# Replacements in a minibinder against an eL8/eL30/eS12/Gadd45 domain

The binder covers a surface of loops and neighbouring helices, where nonpolar side chains lie among charged groups and exposed backbone. This surface belongs to the target, a ribosomal protein eL8/eL30/eS12/Gadd45 domain-containing protein, and the 87-residue minibinder faces it with its second and third helices. All structures and outcomes here are computed by a structural model, so they are plausible but unconfirmed by measurement.

Target sequence: MNLLGLATRARKTVSGTELVIGEIKKGKLKCIIIASDLAENSHKEVLAALNDRPIPVVDAFSADEISQAVGKRRKVLALTDQGFAKALLAKIKEGV

Starting binder: SKLSRGEKRREMERAVRELRRRTEYLLREARAGKMAAEFALVQGASAFHRLRRKVERLDPGAFSIVRRLRRIARRFIAEADKIEAKQ

Predicted structure:
């Protein structure tokens, strides 16, 4: 079971492009995960919604990996828990 | 759509150039204090993984290109870690 699946079962995620964009200004999002194979214009839509907010964006996972974690077809996910977000970011850095 | 061998090679070289430019930008912003070093670390490390996957999809045997990407990312992480330690 991967870290995204654990976070989803712990109810520490927001899934779906529209929901993630809508949550950006509420200050609860600790990390945004965008599918590595997301279409360019959709990727730009999420980045535009950030509007210089310093929420980390991780684009290291495919849409398939994100979808498996949440149990439905999703290309954008966000973490609302700092512990899960820090663990994910550490794994990303370690895999370099 | 399908790319020729030559087109795939050009795309892979573009990935290397993209990572180099992005990590240089991130370091410049972090050194100037316009961006937290930890934030830059995440953006650069994530960009490495995205571009590595793109290269591997284009040519699973492109080991030398992946090594070049990894070298860029590791140098970037080392520099960003130095900036973080000063903050």
């Amino acid at each position: 079971m991967n870290l995204l699946g654990l976070a989803t079962r712990a109810r520490k995620t927001v899934s779906g492009t529209e929901l993630v964009i809508g949550e950006i200004k509420k200050g609860k999002l600790k990390c945004i995960i965008i599918a590595s194979d997301l279409a360019e214009n959709s990727h730009k839509e999420v980045l535009a919604a950030l509007n210089d907010r310093p929420i980390p964006v991780v684009d290291a996972f495919s849409a398939d990996e994100i979808s498996q974690a949440v149990g439905k077809r999703r290309k954008v996910l966000a973490l609302t828990d700092q512990g899960f977000a820090k663990a994910l970011l550490a794994k990303i850095k370690e895999g370099v | 759509s399908k790319l020729s061998r030559g087109e795939k090679r050009r795309e892979m070289e573009r990935a290397v150039r993209e990572l180099r430019r992005r990590t240089e930008y991130l370091l410049r912003e972090a050194r100037a204090g316009k961006m937290a070093a930890e934030f830059a670390l995440v953006q650069g490390a994530s960009a490495f993984h995205r571009l590595r996957r793109k290269v591997e999809r284009l040519d699973p045997g492109a080991f030398s290109i992946v090594r070049r990407l990894r070298r860029i990312a590791r140098r970037f992480i080392a520099e960003a870690d130095k900036i973080e330690a000063k903050q």

Each trial makes replacements in the current lead, the best binder so far, and is judged against it.

## Trial 1: arginine 22 to leucine

What happens when a charged residue in the binder's first helix becomes nonpolar?

Prediction: The replacement is predicted to boost binding. Neither residue keeps a steady hold on the target, but binder Leu41 now packs against target Leu89, and binder Ser46 against target Val58, suggesting an indirect effect. Leu22 is carried forward.

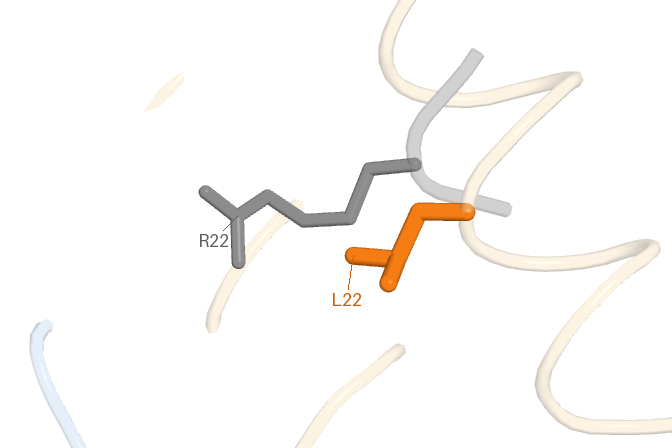
Arginine 22 to leucine, with the old side chain gray and the new one orange; target residues, blue in close-ups, are too distant to appear. Throughout, dashed lines are the polar contacts of just the one model drawn; a bond that most other predictions lack is treated as absent in the text.

## Trial 2: arginine 70 to phenylalanine, alanine 73 to serine

How do an aromatic ring and a hydroxyl fare in the third helix?

Prediction: Together they are expected to diminish binding greatly, and neither is kept. Position 70 still rests against target Val96, and position 73 still only grazes it. These contacts do not explain the loss.

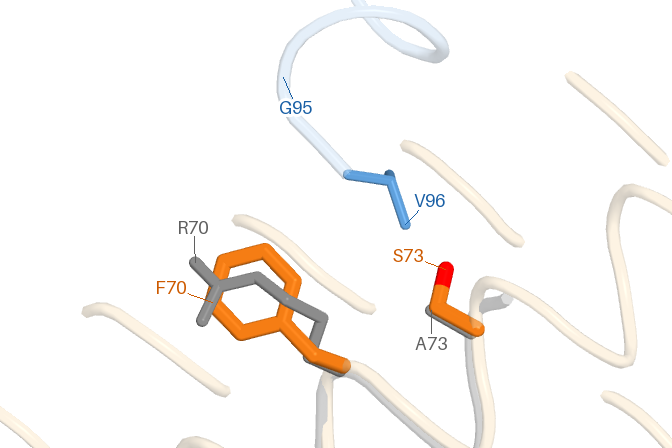
Arginine 70 to phenylalanine and alanine 73 to serine, beside target Gly95 and Val96.

## Trial 3: serine 46 to tyrosine, arginine 53 to threonine

What if one second-helix side chain grows while another shrinks?

Prediction: This pair is predicted to diminish binding sharply and is dropped. In the current lead, binder Ser46 hydrogen-bonds to the backbone and side chain of target Asp59. Binder Arg53 bonds to the backbone of target Ala60 and forms a salt bridge with target Glu65. The variant cannot be placed reliably, so crowding by tyrosine is only a possible explanation.

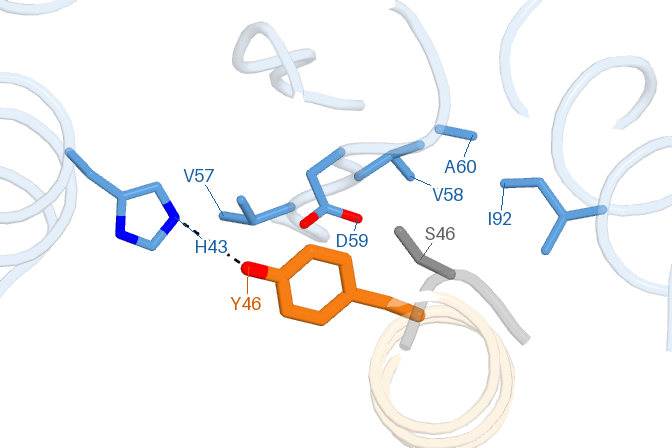
Serine 46 to tyrosine, near target Val57, Val58, Asp59 and Ala60.

## Trial 4: alanine 45 to tryptophan

What follows when a second-helix methyl group gives way to a double ring?

Prediction: Modelled binding is greatly diminished, so alanine stays. Binder Ala45 sits against target Ile92, whereas the tryptophan variant has no dependable bound arrangement. The space probably cannot hold so large a side chain.

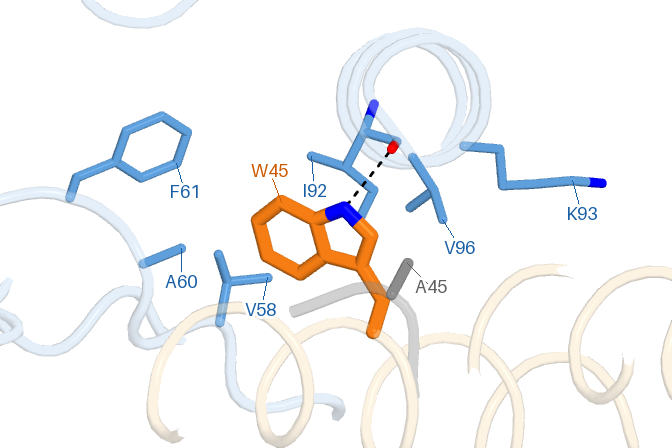
Alanine 45 to tryptophan, near target Val58, Ile92, Lys93 and Val96.

## Trial 5: alanine 45 to tryptophan, isoleucine 77 to glutamine

How does that tryptophan behave alongside a polar replacement in the third helix?

Prediction: The combination is also expected to diminish binding severely and is discarded. It removes binder Ile77, which lies against target Lys93 and Val96, and the complex is again uncertain. Tryptophan alone causes a large loss, so glutamine's own effect is unknown.

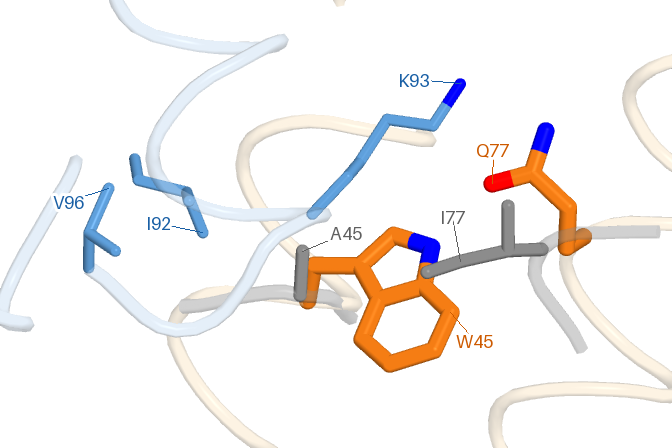
Alanine 45 to tryptophan and isoleucine 77 to glutamine, with target Ile92, Lys93 and Val96.

## Trial 6: histidine 49 to tyrosine, aspartate 81 to glutamate

What do a larger ring in the second helix and a longer acid in the third do?

Prediction: Computed binding is about the same, and the current lead stands. Binder Tyr49 retains histidine's contacts with target Ala60, Ile92 and Gly95, and adds hydrogen bonds to the target backbone at Gly95 and Val96. Binder Glu81 preserves the salt bridge to target Lys93. However, binder Ala45 loses touch with target Ile92, so gains and losses may cancel.

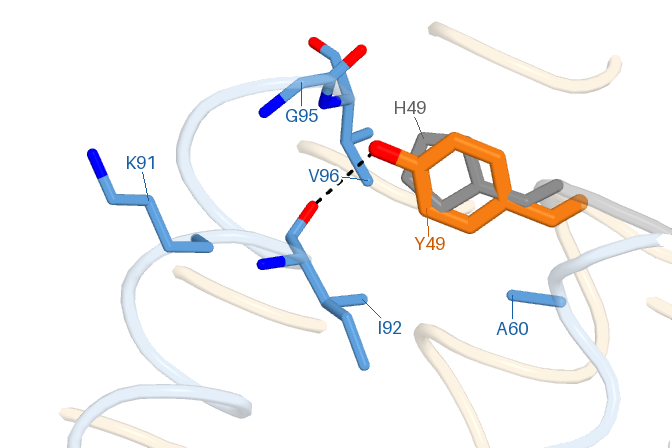
Histidine 49 to tyrosine, among target Ala60, Ile92, Gly95 and Val96.

## Trial 7: glutamine 43 to serine, serine 46 to glutamate

What comes of shortening one polar residue in the second helix and making another acidic?

Prediction: The pair is predicted to diminish binding substantially and is not retained. Binder Ser43 lacks glutamine's hydrogen bond to the backbone of target Val57, probably because it is too short. Binder Glu46 still bonds to the backbone of target Asp59, but brings a negative charge close to that acid. Either change could be responsible.

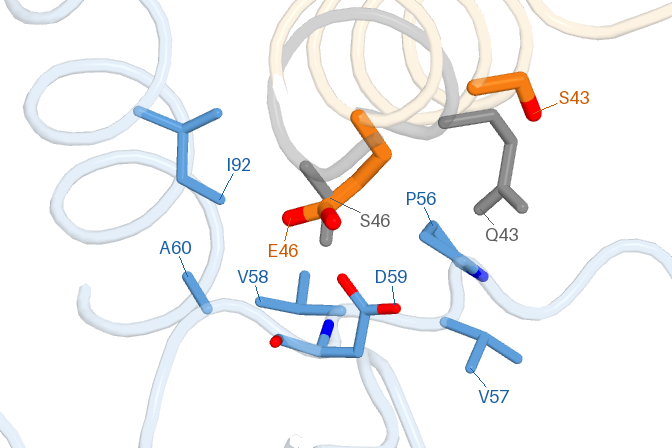
Glutamine 43 to serine and serine 46 to glutamate, along target Pro56 through Ala60.

## Trial 8: arginine 14 to alanine

Does trimming this first-helix side chain matter?

Prediction: Binding is expected to remain much the same, and the replacement is not adopted. Neither residue makes lasting contact with the target, which fits the neutral result.

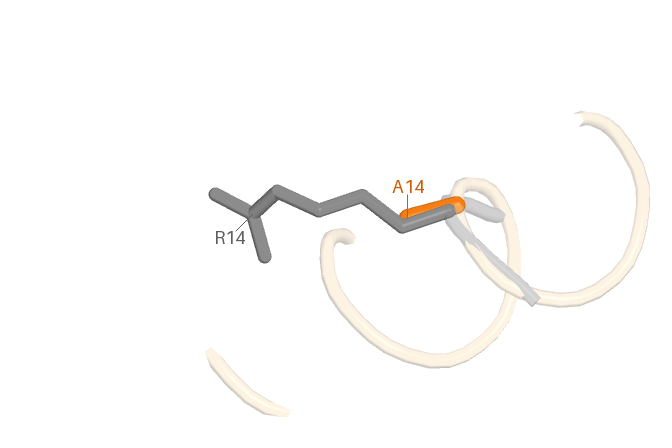
Arginine 14 to alanine, with no target residue near enough to draw.

## Trial 9: aspartate 81 to isoleucine

What if this third-helix acid becomes a branched hydrocarbon?

Prediction: Isoleucine is predicted to diminish binding greatly, so aspartate remains. The salt bridge to target Lys93 disappears, as does the one between binder Glu38 and target Lys86. Binder Leu41 and Ala45 gain packing against target Lys93, apparently without compensating. Since the earlier glutamate variant holds steady, negative charge seems valuable here.

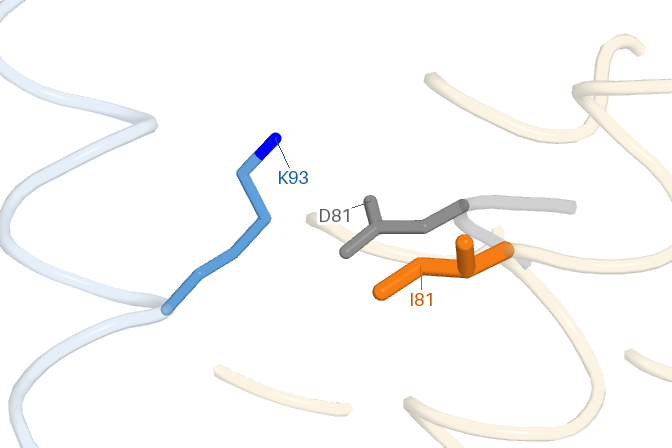
Aspartate 81 to isoleucine, beside target Lys93.

## Trial 10: glutamate 38 to tryptophan, arginine 50 to alanine

How does the design respond when these second-helix charges are removed?

Prediction: Modelled binding hardly changes, leaving the current lead in place. Binder Trp38 gives up the salt bridge to target Lys86 but spreads across target Pro56, Gln82, Ala85, Lys86 and Leu89. Binder Ala50 loses arginine's salt bridge to target Asp59. The broader packing, and a new bridge from binder Glu84 to target Lys86, may offset these losses.

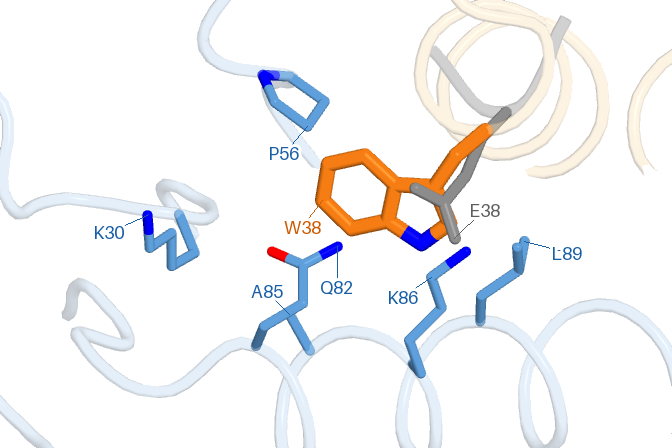
Glutamate 38 to tryptophan, near target Pro56, Gln82, Ala85, Lys86 and Leu89.

## Trial 11: alanine 45 to valine, arginine 52 to lysine

What results from these conservative replacements in the second helix?

Prediction: They are expected to boost binding, and both enter the current lead. Binder Val45 keeps the contact with target Ile92 and also reaches target Lys93, while position 52 has no stable target partner before or after. Valine may fill a space too small for tryptophan, though its contribution is not separated from lysine's.

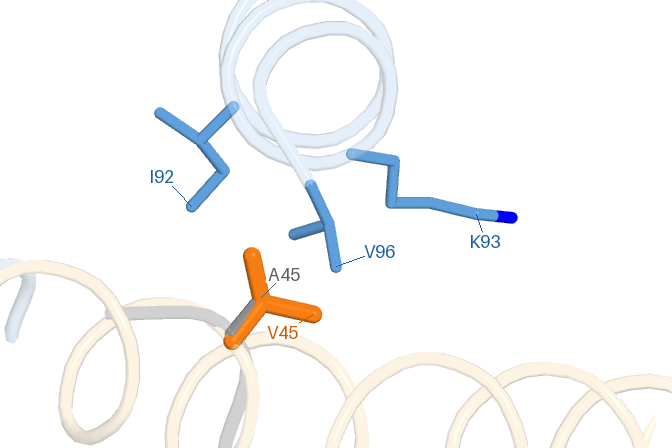
Alanine 45 to valine, with target Ile92, Lys93 and Val96.

## Trial 12: phenylalanine 48 to valine

What happens when this second-helix ring becomes a smaller nonpolar group?

Prediction: The replacement is predicted to diminish binding, so phenylalanine stays. Binder Phe48 packs against target Val96, which valine only brushes, and binder Arg70 and Arg74 also lose their packing there. The ring may help seat the end of the target chain.

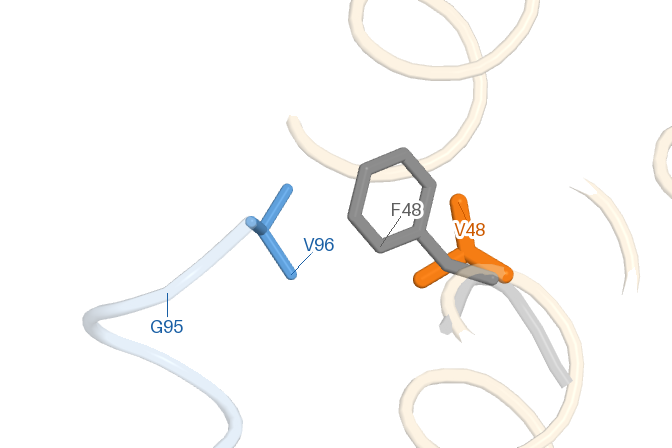
Phenylalanine 48 to valine, beside target Gly95 and Val96.

## Trial 13: arginine 53 to alanine

What is the effect of cutting this second-helix arginine back to a methyl group?

Prediction: Computed binding is essentially unchanged, and the current lead is retained. Alanine loses both the hydrogen bond to target Ala60 and the salt bridge to target Glu65. Such polar contacts may yield little because water competes for them. This also points toward tyrosine 46 as the likelier problem in trial 3.

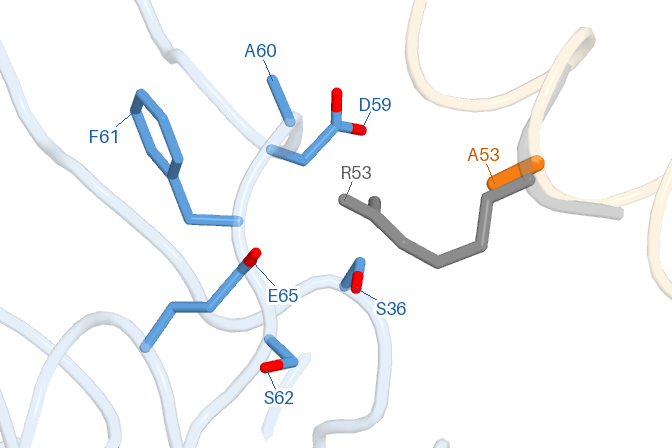
Arginine 53 to alanine, near target Ser36, Asp59, Ala60 and Glu65.

## Trial 14: valine 42 to phenylalanine

How does an aromatic ring fare at this nonpolar second-helix position?

Prediction: Phenylalanine is predicted to boost binding and is carried forward. It keeps valine's contacts with target Pro56 and Leu89 and extends to target Cys31, Val58 and Ala85. The ring appears to fill this hydrophobic patch more completely, although binder Glu38 loses its packing against target Lys86.

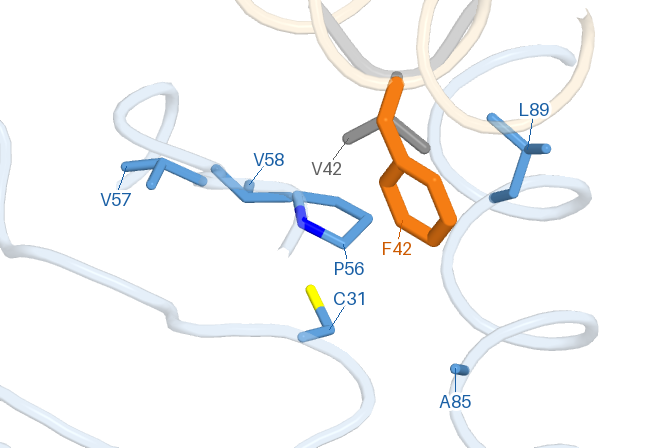
Valine 42 to phenylalanine, among target Cys31, Pro56, Val58, Ala85 and Leu89.

## Trial 15: leucine 41 to glycine, isoleucine 77 to leucine

What if a second-helix side chain is removed while a third-helix one changes its branching?

Prediction: Expected binding is sharply diminished, and neither replacement is kept. Binder Gly41 scarcely reaches target Leu89, and binder Phe42 loses contact with target Ala85. Binder Leu77 still meets target Lys93 and Val96. Glycine, which removes packing and tends to destabilize helices, is the likelier cause but is not tested alone.

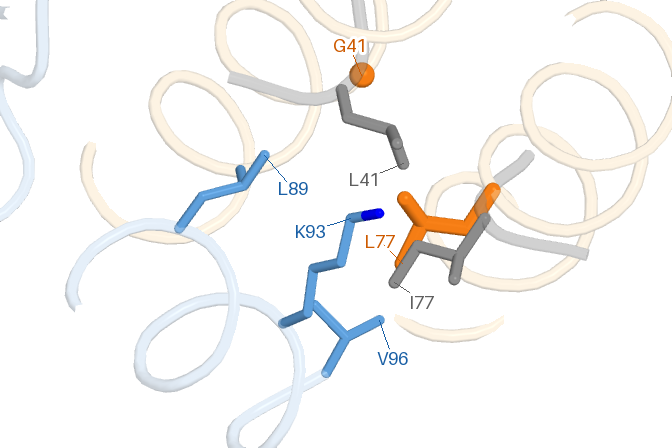
Leucine 41 to glycine and isoleucine 77 to leucine, with target Leu89, Lys93 and Val96.

## Trial 16: serine 46 to phenylalanine, aspartate 81 to glutamine

What do a ring in the second helix and a neutral amide in the third do together?

Prediction: They are predicted to diminish binding greatly and are set aside. Binder Phe46 lies against target Val58 and Asp59 without serine's hydrogen bonds. Nearby, binder Gln43 loses its bond to target Val57, and binder Arg50 its salt bridge to target Asp59. Binder Gln81 offers target Lys93 a hydrogen bond in place of a salt bridge. Both replacements may contribute.

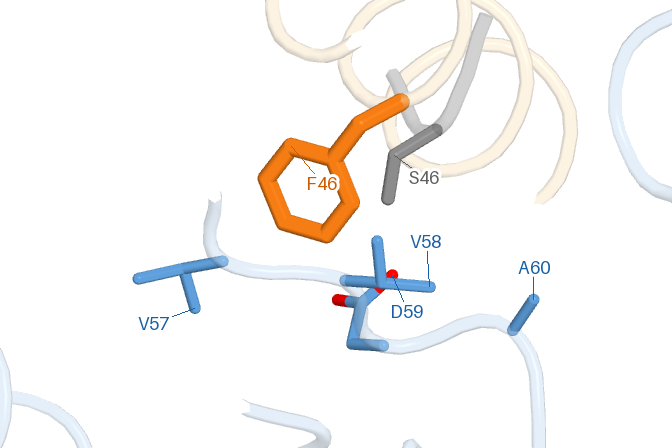
Serine 46 to phenylalanine, along target Val57 through Ala60.

## Trial 17: phenylalanine 42 to tyrosine

Does adding a hydroxyl to this second-helix ring make a difference?

Prediction: Modelled binding stays about level, so phenylalanine remains. Binder Tyr42 still covers target Cys31, Pro56, Val58 and Leu89, and exchanges packing against target Ala85 for a hydrogen bond to its backbone. The shared ring probably supplies most of the benefit.

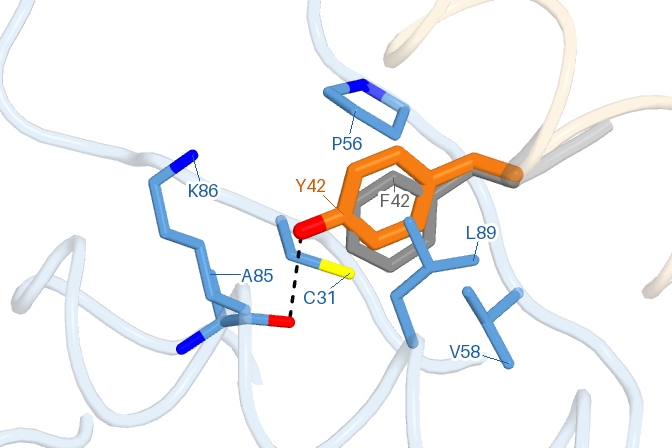
Phenylalanine 42 to tyrosine, among target Cys31, Pro56, Val58, Ala85 and Leu89.

## The replacements taken together

The overall best design comes from trial 14. It combines arginine 22 to leucine, valine 42 to phenylalanine, alanine 45 to valine and arginine 52 to lysine, which together are predicted to boost binding greatly over the start. Its interface is modelled with confidence.

Final binder: SKLSRGEKRREMERAVRELRRLTEYLLREARAGKMAAEFALFQGVSAFHRLKRKVERLDPGAFSIVRRLRRIARRFIAEADKIEAKQ

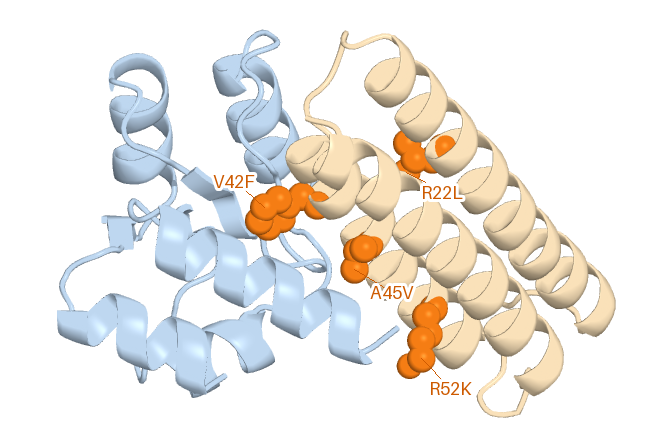
The whole final complex, with the target pale blue, the binder pale orange and side chains that differ from the start as orange spheres.

## What does this target want from a binder?

The predictions favor a second helix with nonpolar side chains sized to each site. That means an aromatic ring at binder position 42 for the patch around target Pro56 and Leu89, a modest side chain such as valine at 45 against target Ile92, and phenylalanine at 48 against target Val96. Binder Phe39, Leu41 and Ile77 extend this packing, and Leu22 seems to help from outside the interface.

They also favor an acid at binder position 81, opposite target Lys93. Paired replacements suggest keeping binder Gln43 and the small, polar Ser46 to hydrogen-bond with the target loop at Val57 and Asp59. The salt bridge from binder Arg53 appears dispensable.

The predictions argue against tryptophan at binder position 45, valine at 48 and loss of the charge at 81. With less certainty, they also disfavor bulky or acidic residues at 46, glycine at 41, and phenylalanine at 70 combined with serine at 73.